# Substitutions in a minibinder against a viral acetyltransferase

The target, an acetyltransferase from an unclassified Rogerhendrixvirus (possibly a single domain): MSEWVDNYEHRVDPNRSPRALELLELLEYEYIGMYGEPDPDPDGGLQRAYGAHGDTVLALYRKKAVGIAGVVLEELNGRKVATLHRMFVIYPMRGRGIASGLLRECEIGAKGLGAKALYLETGVTQTSAIALYRSHGYQPVDPFGFYADQPTSIFLGKAL

The starting minibinder, 87 residues long: MSEEEREAYIEELYELIEELKEELREAGFRERVVEYVGRGFERRAERVEDEEQFETAKVLLKLDVEEMIELRKKYPGQGFWKRFIRR

Predicted complex (target, then binder):
Amino acid sequence: MSEWVDNYEHRVDPNRSPRALELLELLEYEYIGMYGEPDPDPDGGLQRAYGAHGDTVLALYRKKAVGIAGVVLEELNGRKVATLHRMFVIYPMRGRGIASGLLRECEIGAKGLGAKALYLETGVTQTSAIALYRSHGYQPVDPFGFYADQPTSIFLGKAL
Amino acid sequence: MSEEEREAYIEELYELIEELKEELREAGFRERVVEYVGRGFERRAERVEDEEQFETAKVLLKLDVEEMIELRKKYPGQGFWKRFIRR
Repeated sequence: MSEWVDNYEHRVDPNRSPRALELLELLEYEYIGMYGEPDPDPDGGLQRAYGAHGDTVLALYRKKAVGIAGVVLEELNGRKVATLHRMFVIYPMRGRGIASGLLRECEIGAKGLGAKALYLETGVTQTSAIALYRSHGYQPVDPFGFYADQPTSIFLGKAL
Repeated sequence: MSEEEREAYIEELYELIEELKEELREAGFRERVVEYVGRGFERRAERVEDEEQFETAKVLLKLDVEEMIELRKKYPGQGFWKRFIRR
């Protein structure tokens, strides 16, 4: 566990938790700043990352939410898998291992839901994110989802 | 704080929100995006309960707009580019 995280809270309701909604709003503002608009993928959010269909995880430090990520159960190529969504750490807390911790907790959550693999999509220019995922054993996989045909996206996966 | 005082703070935040929306327009954000951000800001304004929250909201709304504008300049026009923290 990162020394900058007191607790990881699983099974957060991302549609009702004030702390989750605030972090997701900040992430959308970053998307707007970077891309000029909110993420157009209707399934890219955490709306389904709850209950039997997923797991939303908050990283807490001194009782404040400092990071979020979630997993959603999917079926890809006939296999029960999960996809990782909305990995975000607030700017002042970056570079402290929080994203690594969130990733590991999301793997635990996905495995607990019965997923055999965890897949993700990111932009090809996201070199820090790619390095993070690669260091945790993620490898290239066939494209999937809303961005499957985008040459600017990279698709990674890991067996659970 | 009285309900009248709270309503006055919220009205002032709505005025600031309209100013910040104009800053986004001047920076080149599309009207649909400006309205999307504005609705989020209005929800935040409606949650203000005291003077400390009001002053905090004023600062944070301005910083949110400033950051959006600076990021837009840094990452020109690529609708599918994301930071390392991706879904």

The site centered on a target helix bearing acidic Glu25 and Glu30 alongside the largely nonpolar Tyr29, Ile32 and Met34, followed by a loop containing Glu37 and Pro38. The binder's second and third helices lay against this stretch, while its C-terminal loop reached Tyr35 and Tyr147 of the target.

All structures and binding effects here were computed, and none was checked by experiment. Each trial was compared with the reference, the best design up to that point.

## 1. V33M

Val33, in the binder's second helix, rested against target Ile32 and Glu37. Methionine was expected to reduce affinity sharply. The complex could no longer be modeled reliably, perhaps because the longer side chain did not fit, and the starting design remained the reference.

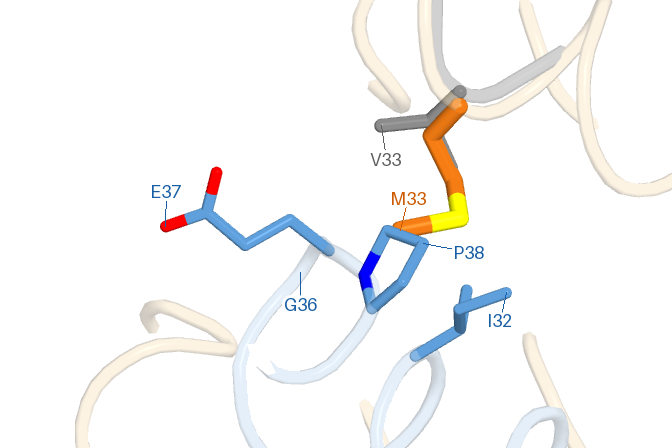
V33M, overlaid on the earlier pose near target Ile32, Glu37 and Pro38, with the old side chain gray, the new one orange and target residues blue. Each close-up shows one of several predicted models, with close polar atoms joined by dashes; the discussion ignores those that don't recur across predictions.

## 2. D64S/E67Y

In the binder's third helix, Asp64 lay against target Tyr29, while Glu67 had no consistent contact. The pair was predicted to be beneficial and became the reference. In a shifted pose, Ser64 still met Tyr29, and Tyr67 both packed against and hydrogen-bonded to target Glu30, although binder Val37 and Lys82 lost some packing. Removing two negative charges near an acidic helix may have helped, as may the tyrosine's contacts, but neither substitution was tested alone.

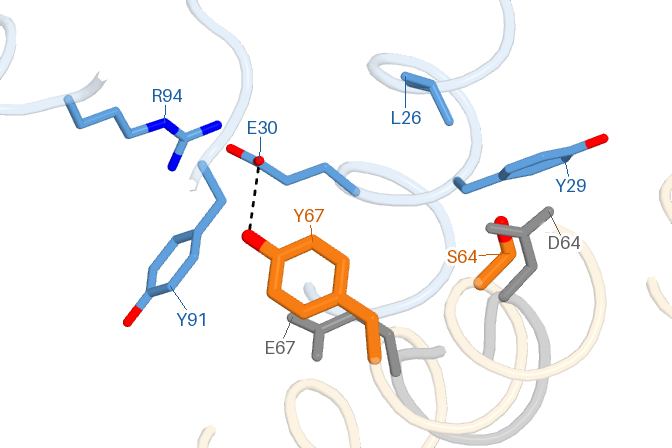
D64S/E67Y beside target Leu26, Tyr29 and Glu30.

## 3. W81Y/R83N

In the reference's C-terminal loop, Trp81 had no persistent partner, and Arg83 formed a salt bridge with target Glu37. Computed binding hardly changed, so the pair was not kept. Tyr81 grazed target Thr152, and Asn83 brushed Tyr35 and Gly123, suggesting that the lost salt bridge had been dispensable.

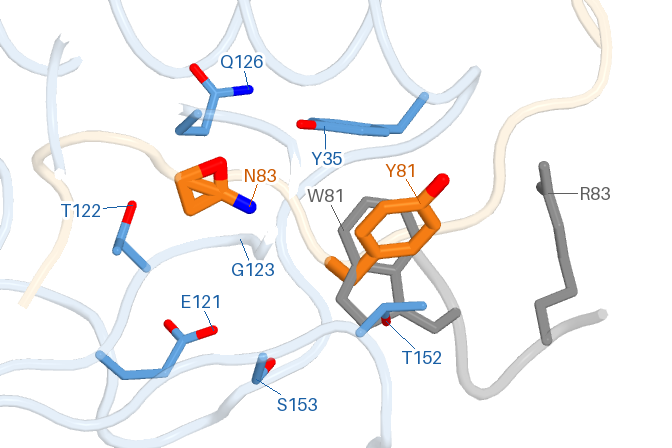
W81Y/R83N near target Tyr35, Gly123 and Thr152, with the old binder overlaid on the new pose.

## 4. F80T

The binder's loop residue Phe80 nestled among target Tyr31, Tyr35, Pro38, Asp39 and Pro40. Threonine was predicted to be neutral and was set aside. It only skimmed Tyr35, but the pose moved and binder Lys82 gained packing on that tyrosine, possibly offsetting the missing ring.

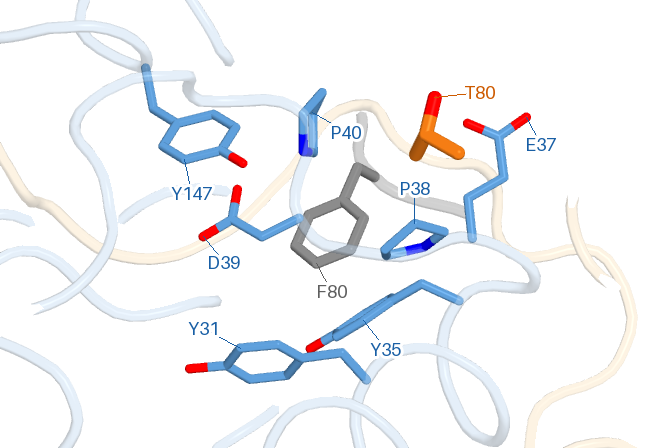
F80T amid target Tyr31, Tyr35, Pro38 and Pro40.

## 5. Q78D

Gln78, in the same binder loop, leaned on target Thr125. Aspartate left the expected affinity about level, and the reference stood. The pose shifted and the shorter side chain found no lasting partner, so the Thr125 contact probably contributed little.

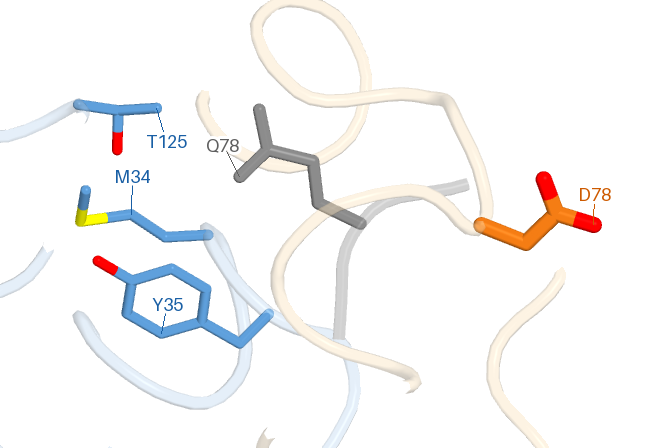
Q78D near target Met34, Tyr35 and Thr125.

## 6. G79T

The binder's Gly79 made only glancing contact with target Tyr35. With threonine, computed binding went up, and this variant became the reference. Thr79 touched Tyr35 just as lightly, leaving the gain unexplained by contacts. A branched residue may have restrained a loop that glycine left flexible.

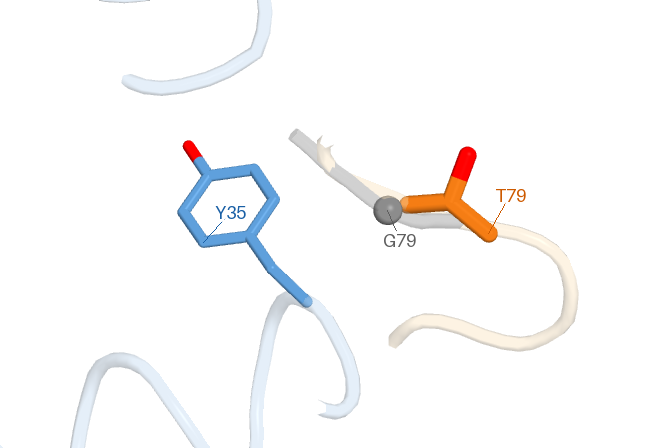
G79T next to target Tyr35.

## 7. F84W

Further along the binder loop, Phe84 packed against target Phe146 and Tyr147. The tryptophan variant was comparable by the score and was not adopted. Its larger ring made no stable contact, and binder Arg30 lost its salt bridge to target Glu37. Neither interaction appeared essential.

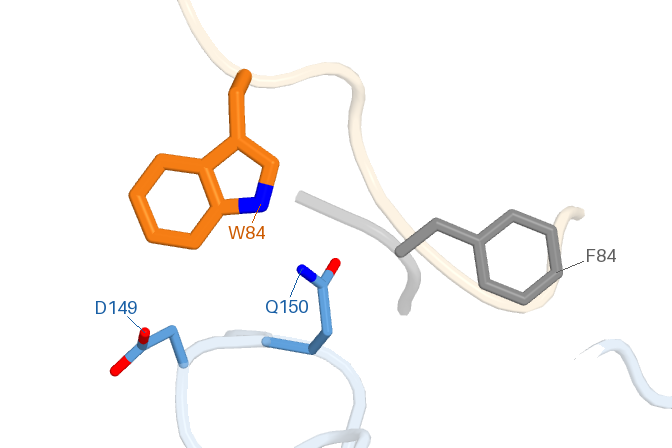
F84W near target Asp149 and Gln150, with the old binder overlaid on the new pose.

## 8. G40M/L60F

Gly40, in the binder's second helix, scarcely reached target Glu25 and Tyr29, and Leu60, in the third, had no regular contact. Together the substitutions were expected to enhance affinity, and both were carried forward. Met40 packed against target Glu25, Glu28 and Tyr29, and Phe60 against Glu25, Leu26 and Tyr29, while binder Val33 lost touch with target Ile32. The larger side chains plausibly filled space around Tyr29, and methionine suits a helix better than glycine, but their separate contributions were unresolved.

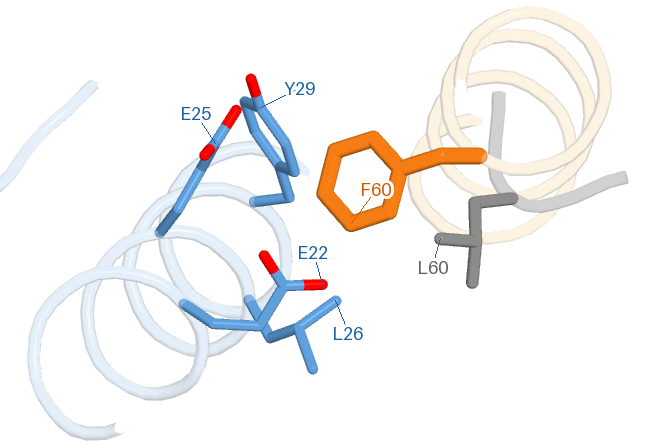
The L60F substitution beside target Glu25, Leu26 and Tyr29.

## 9. F41M/R86E

Phe41, in the binder's second helix, sat against target Tyr29, whereas Arg86 in the tail had no steady partner. The predicted effect was negligible, and the reference was retained. Met41 only grazed Tyr29, and Glu86 stayed free. New packing of binder Val37 on target Ile32 may have balanced this and the loop's lost contacts with target Tyr147 and Gln150.

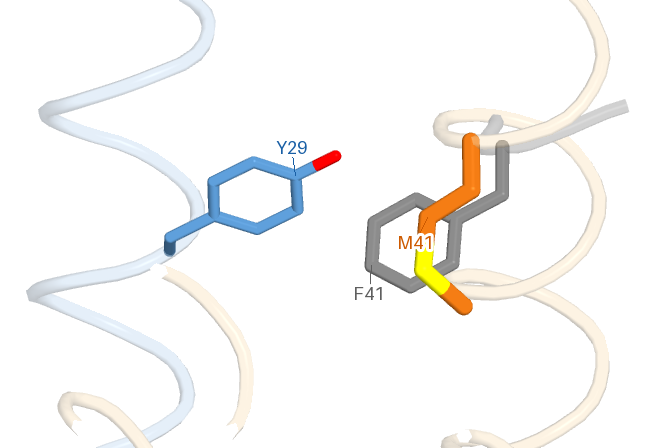
The F41M substitution beside target Tyr29.

## 10. Y75H

Just beyond the binder's third helix, Tyr75 covered target Met34. Histidine was predicted to be neutral and was not taken up. It preserved that packing, so a smaller ring seemed sufficient.

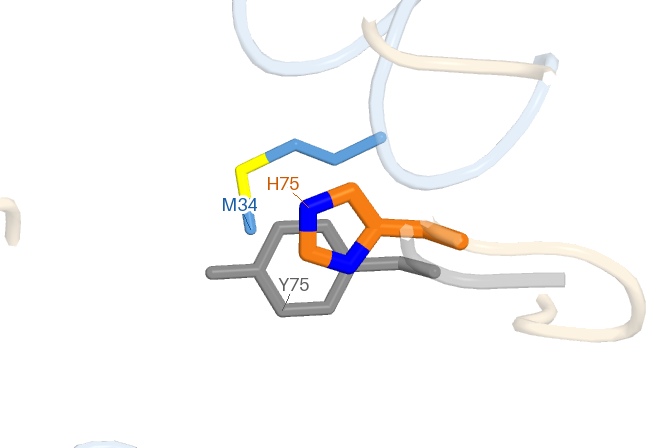
Y75H against target Met34.

## 11. W81E/R86E

In this reference, binder Trp81 contacted target Tyr147 and Gln150, while Arg86 was unengaged. The glutamates brought no appreciable change in computed binding and were dropped. Glu81 still packed on Tyr147, and Glu86 had no stable contact. These positions were probably exposed enough to accept negative charge.

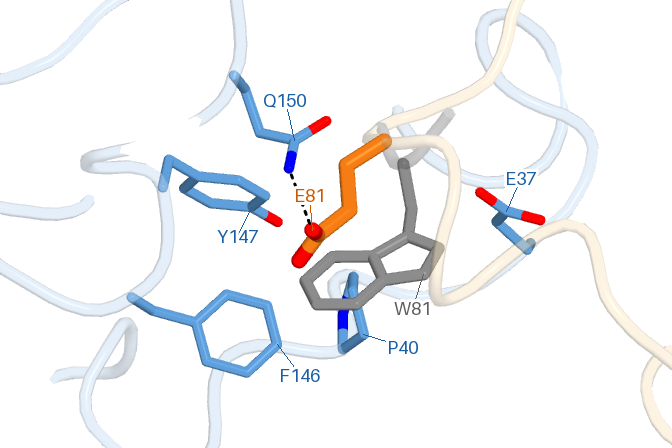
The W81E substitution near target Phe146, Tyr147 and Gln150.

## 12. R44H/F80T

Arg44, in the binder's second helix, formed a salt bridge with target Glu25, and Phe80 lay among target Tyr31, Tyr35, Tyr147 and the Glu37–Pro40 loop. By the score, the variant matched the reference without displacing it. His44 hydrogen-bonded to and packed on Glu25, perhaps standing in for the salt bridge, while Thr80 merely brushed Tyr35. The pose shifted and more contacts were lost elsewhere than gained, so the contacts did not readily explain the tolerance.

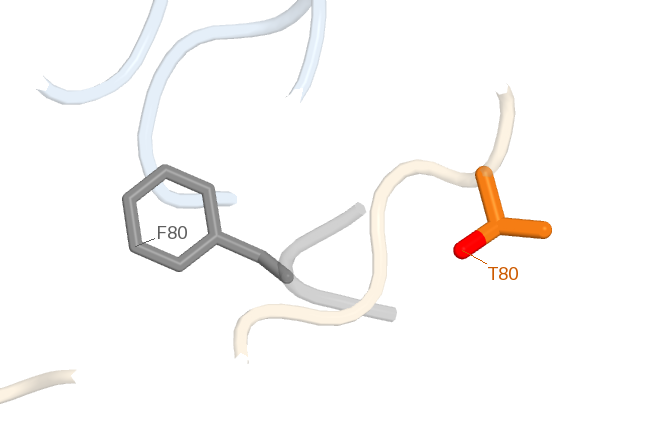
The F80T substitution, with the old binder overlaid on the new pose and no target residue near enough to draw.

## 13. V33T/F41M

In the binder's second helix, Val33 touched target Glu37 and Phe41 touched Tyr29. Expected affinity stayed much the same, and neither substitution was kept. Thr33 lightly met target Ile32 and the Gly36–Pro38 loop, Met41 skimmed Tyr29, and binder Val37 gained packing on Ile32. Threonine is close to valine in shape, which may be why it was tolerated where methionine had not been.

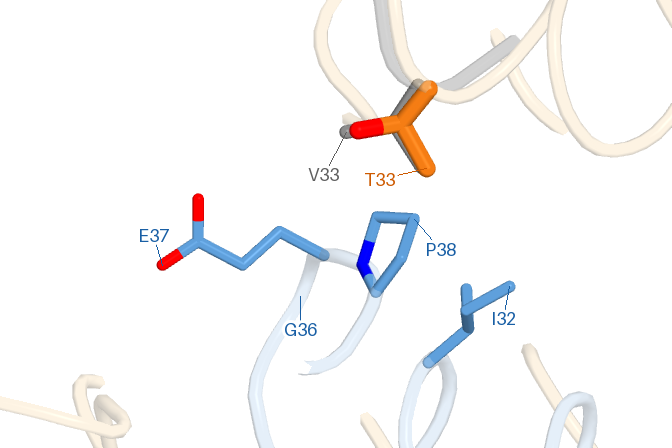
The V33T substitution beside target Ile32, Glu37 and Pro38.

## 14. I85K/R86E

Neither Ile85 nor Arg86 in the binder's tail held a consistent contact. The pair was predicted to be neutral, leaving the reference in place. Lys85 came only marginally into contact with target Asp149, and Glu86 remained unpaired. The tail was perhaps too mobile to profit from the opposite charges of lysine and aspartate.

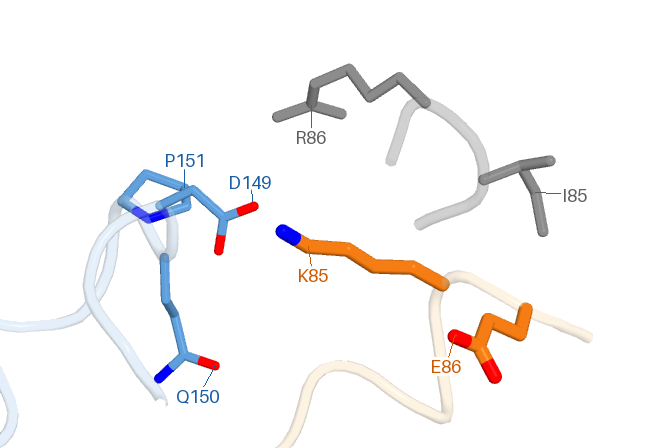
I85K/R86E near target Asp149, Gln150 and Pro151, with the old binder overlaid on the new pose.

## 15. F60N/M68Y

In the binder's third helix, Phe60 packed against target Glu25, Leu26 and Tyr29, and Met68 against Tyr29, Ile32 and Gly33. The predicted effect was strongly negative, and the pair was discarded. No dependable pose emerged. Asparagine may have weakened the helix and its packing, or tyrosine may have crowded the central contact; the trial could not separate these possibilities.

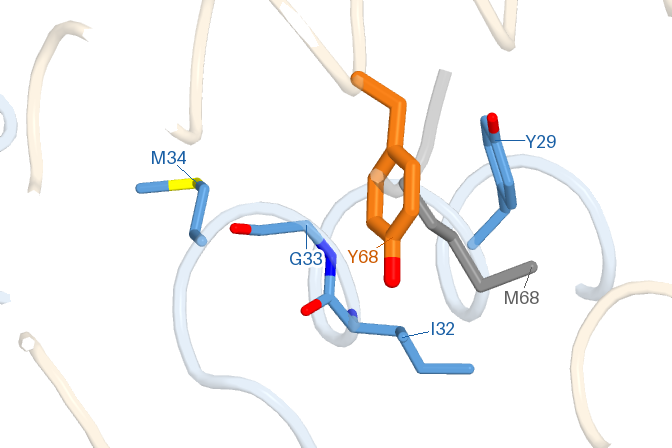
The M68Y substitution near target Tyr29, Ile32, Gly33 and Met34.

## 16. L71F/R72S

Leu71, in the binder's third helix, lay over target Glu30, Gly33 and Met34. Its neighbor Arg72 shared a backbone hydrogen bond with target Gly33, hydrogen-bonded to the Met34 backbone and packed on Gly36. Computed binding went down steeply, and the reference held. Phe71 kept the leucine's partners and added target Tyr91, but Ser72 retained only the Gly33 bond. Elsewhere, binder Phe84 gained a contact while Tyr36, Met68 and Lys82 lost some. The missing arginine interactions, the bulkier ring or both could have been responsible.

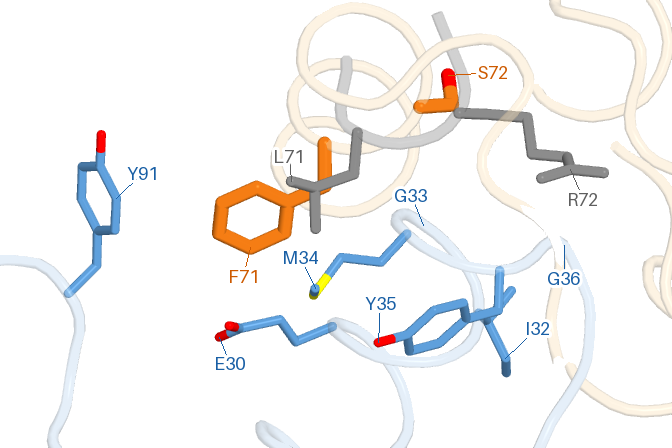
L71F/R72S beside target Glu30, Gly33, Met34, Gly36 and Tyr91.

## 17. F60R

The binder's Phe60 rested on target Glu25, Leu26 and Tyr29. Arginine was predicted to be neutral and was not retained. It traded that packing for a salt bridge with target Glu22, while binder Val37 gained contact with target Ile32. This acidic edge apparently accepted either nonpolar coverage or a complementary charge.

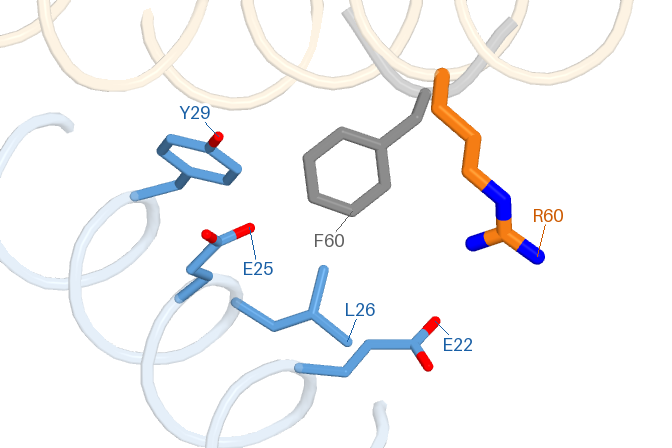
F60R near target Glu22, Glu25, Leu26 and Tyr29.

## The resulting design

The best design, from trial 8, combined G40M/L60F/D64S/E67Y/G79T. It was far superior to the start by the score, and its interface was modeled with confidence.

Its sequence: MSEEEREAYIEELYELIEELKEELREAGFRERVVEYVGRMFERRAERVEDEEQFETAKVFLKLSVEYMIELRKKYPGQTFWKRFIRR

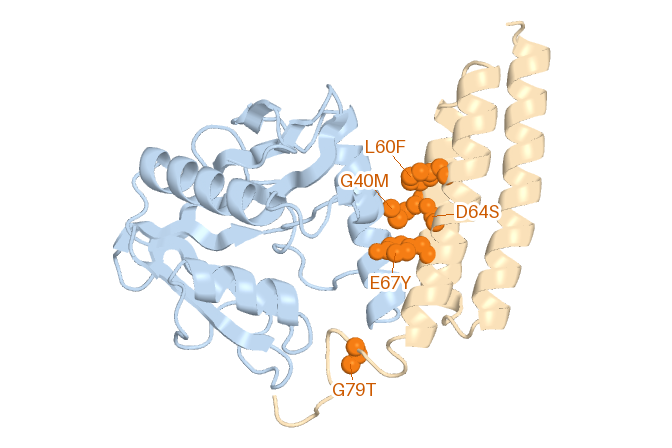
The final complex, with the target pale blue, the binder pale orange and side chains that differ from the start as orange spheres.

## What this target wants from a binder

The predictions favored covering the target helix around Tyr29 with sizable nonpolar side chains, here binder Met40, Phe60 and Met68, though arginine served equally at position 60. Near target Glu30, they favored binder Ser64 and a hydrogen-bonding Tyr67 over a pair of acidic residues. Binder Leu71 and Arg72 were best left covering target Gly33 and Met34 and bonding to their backbone. Binder position 33 suited a compact branched residue, position 44 a hydrogen-bond donor for target Glu25, and position 79 threonine over glycine.

The changes to avoid were V33M, F60N/M68Y and L71F/R72S, each of which included a larger side chain facing the target's Ile32–Gly33 region. Apart from position 79, the binder's C-terminal loop offered little predicted gain, and even the extensive contacts of Phe80 could be given up with little change in computed binding.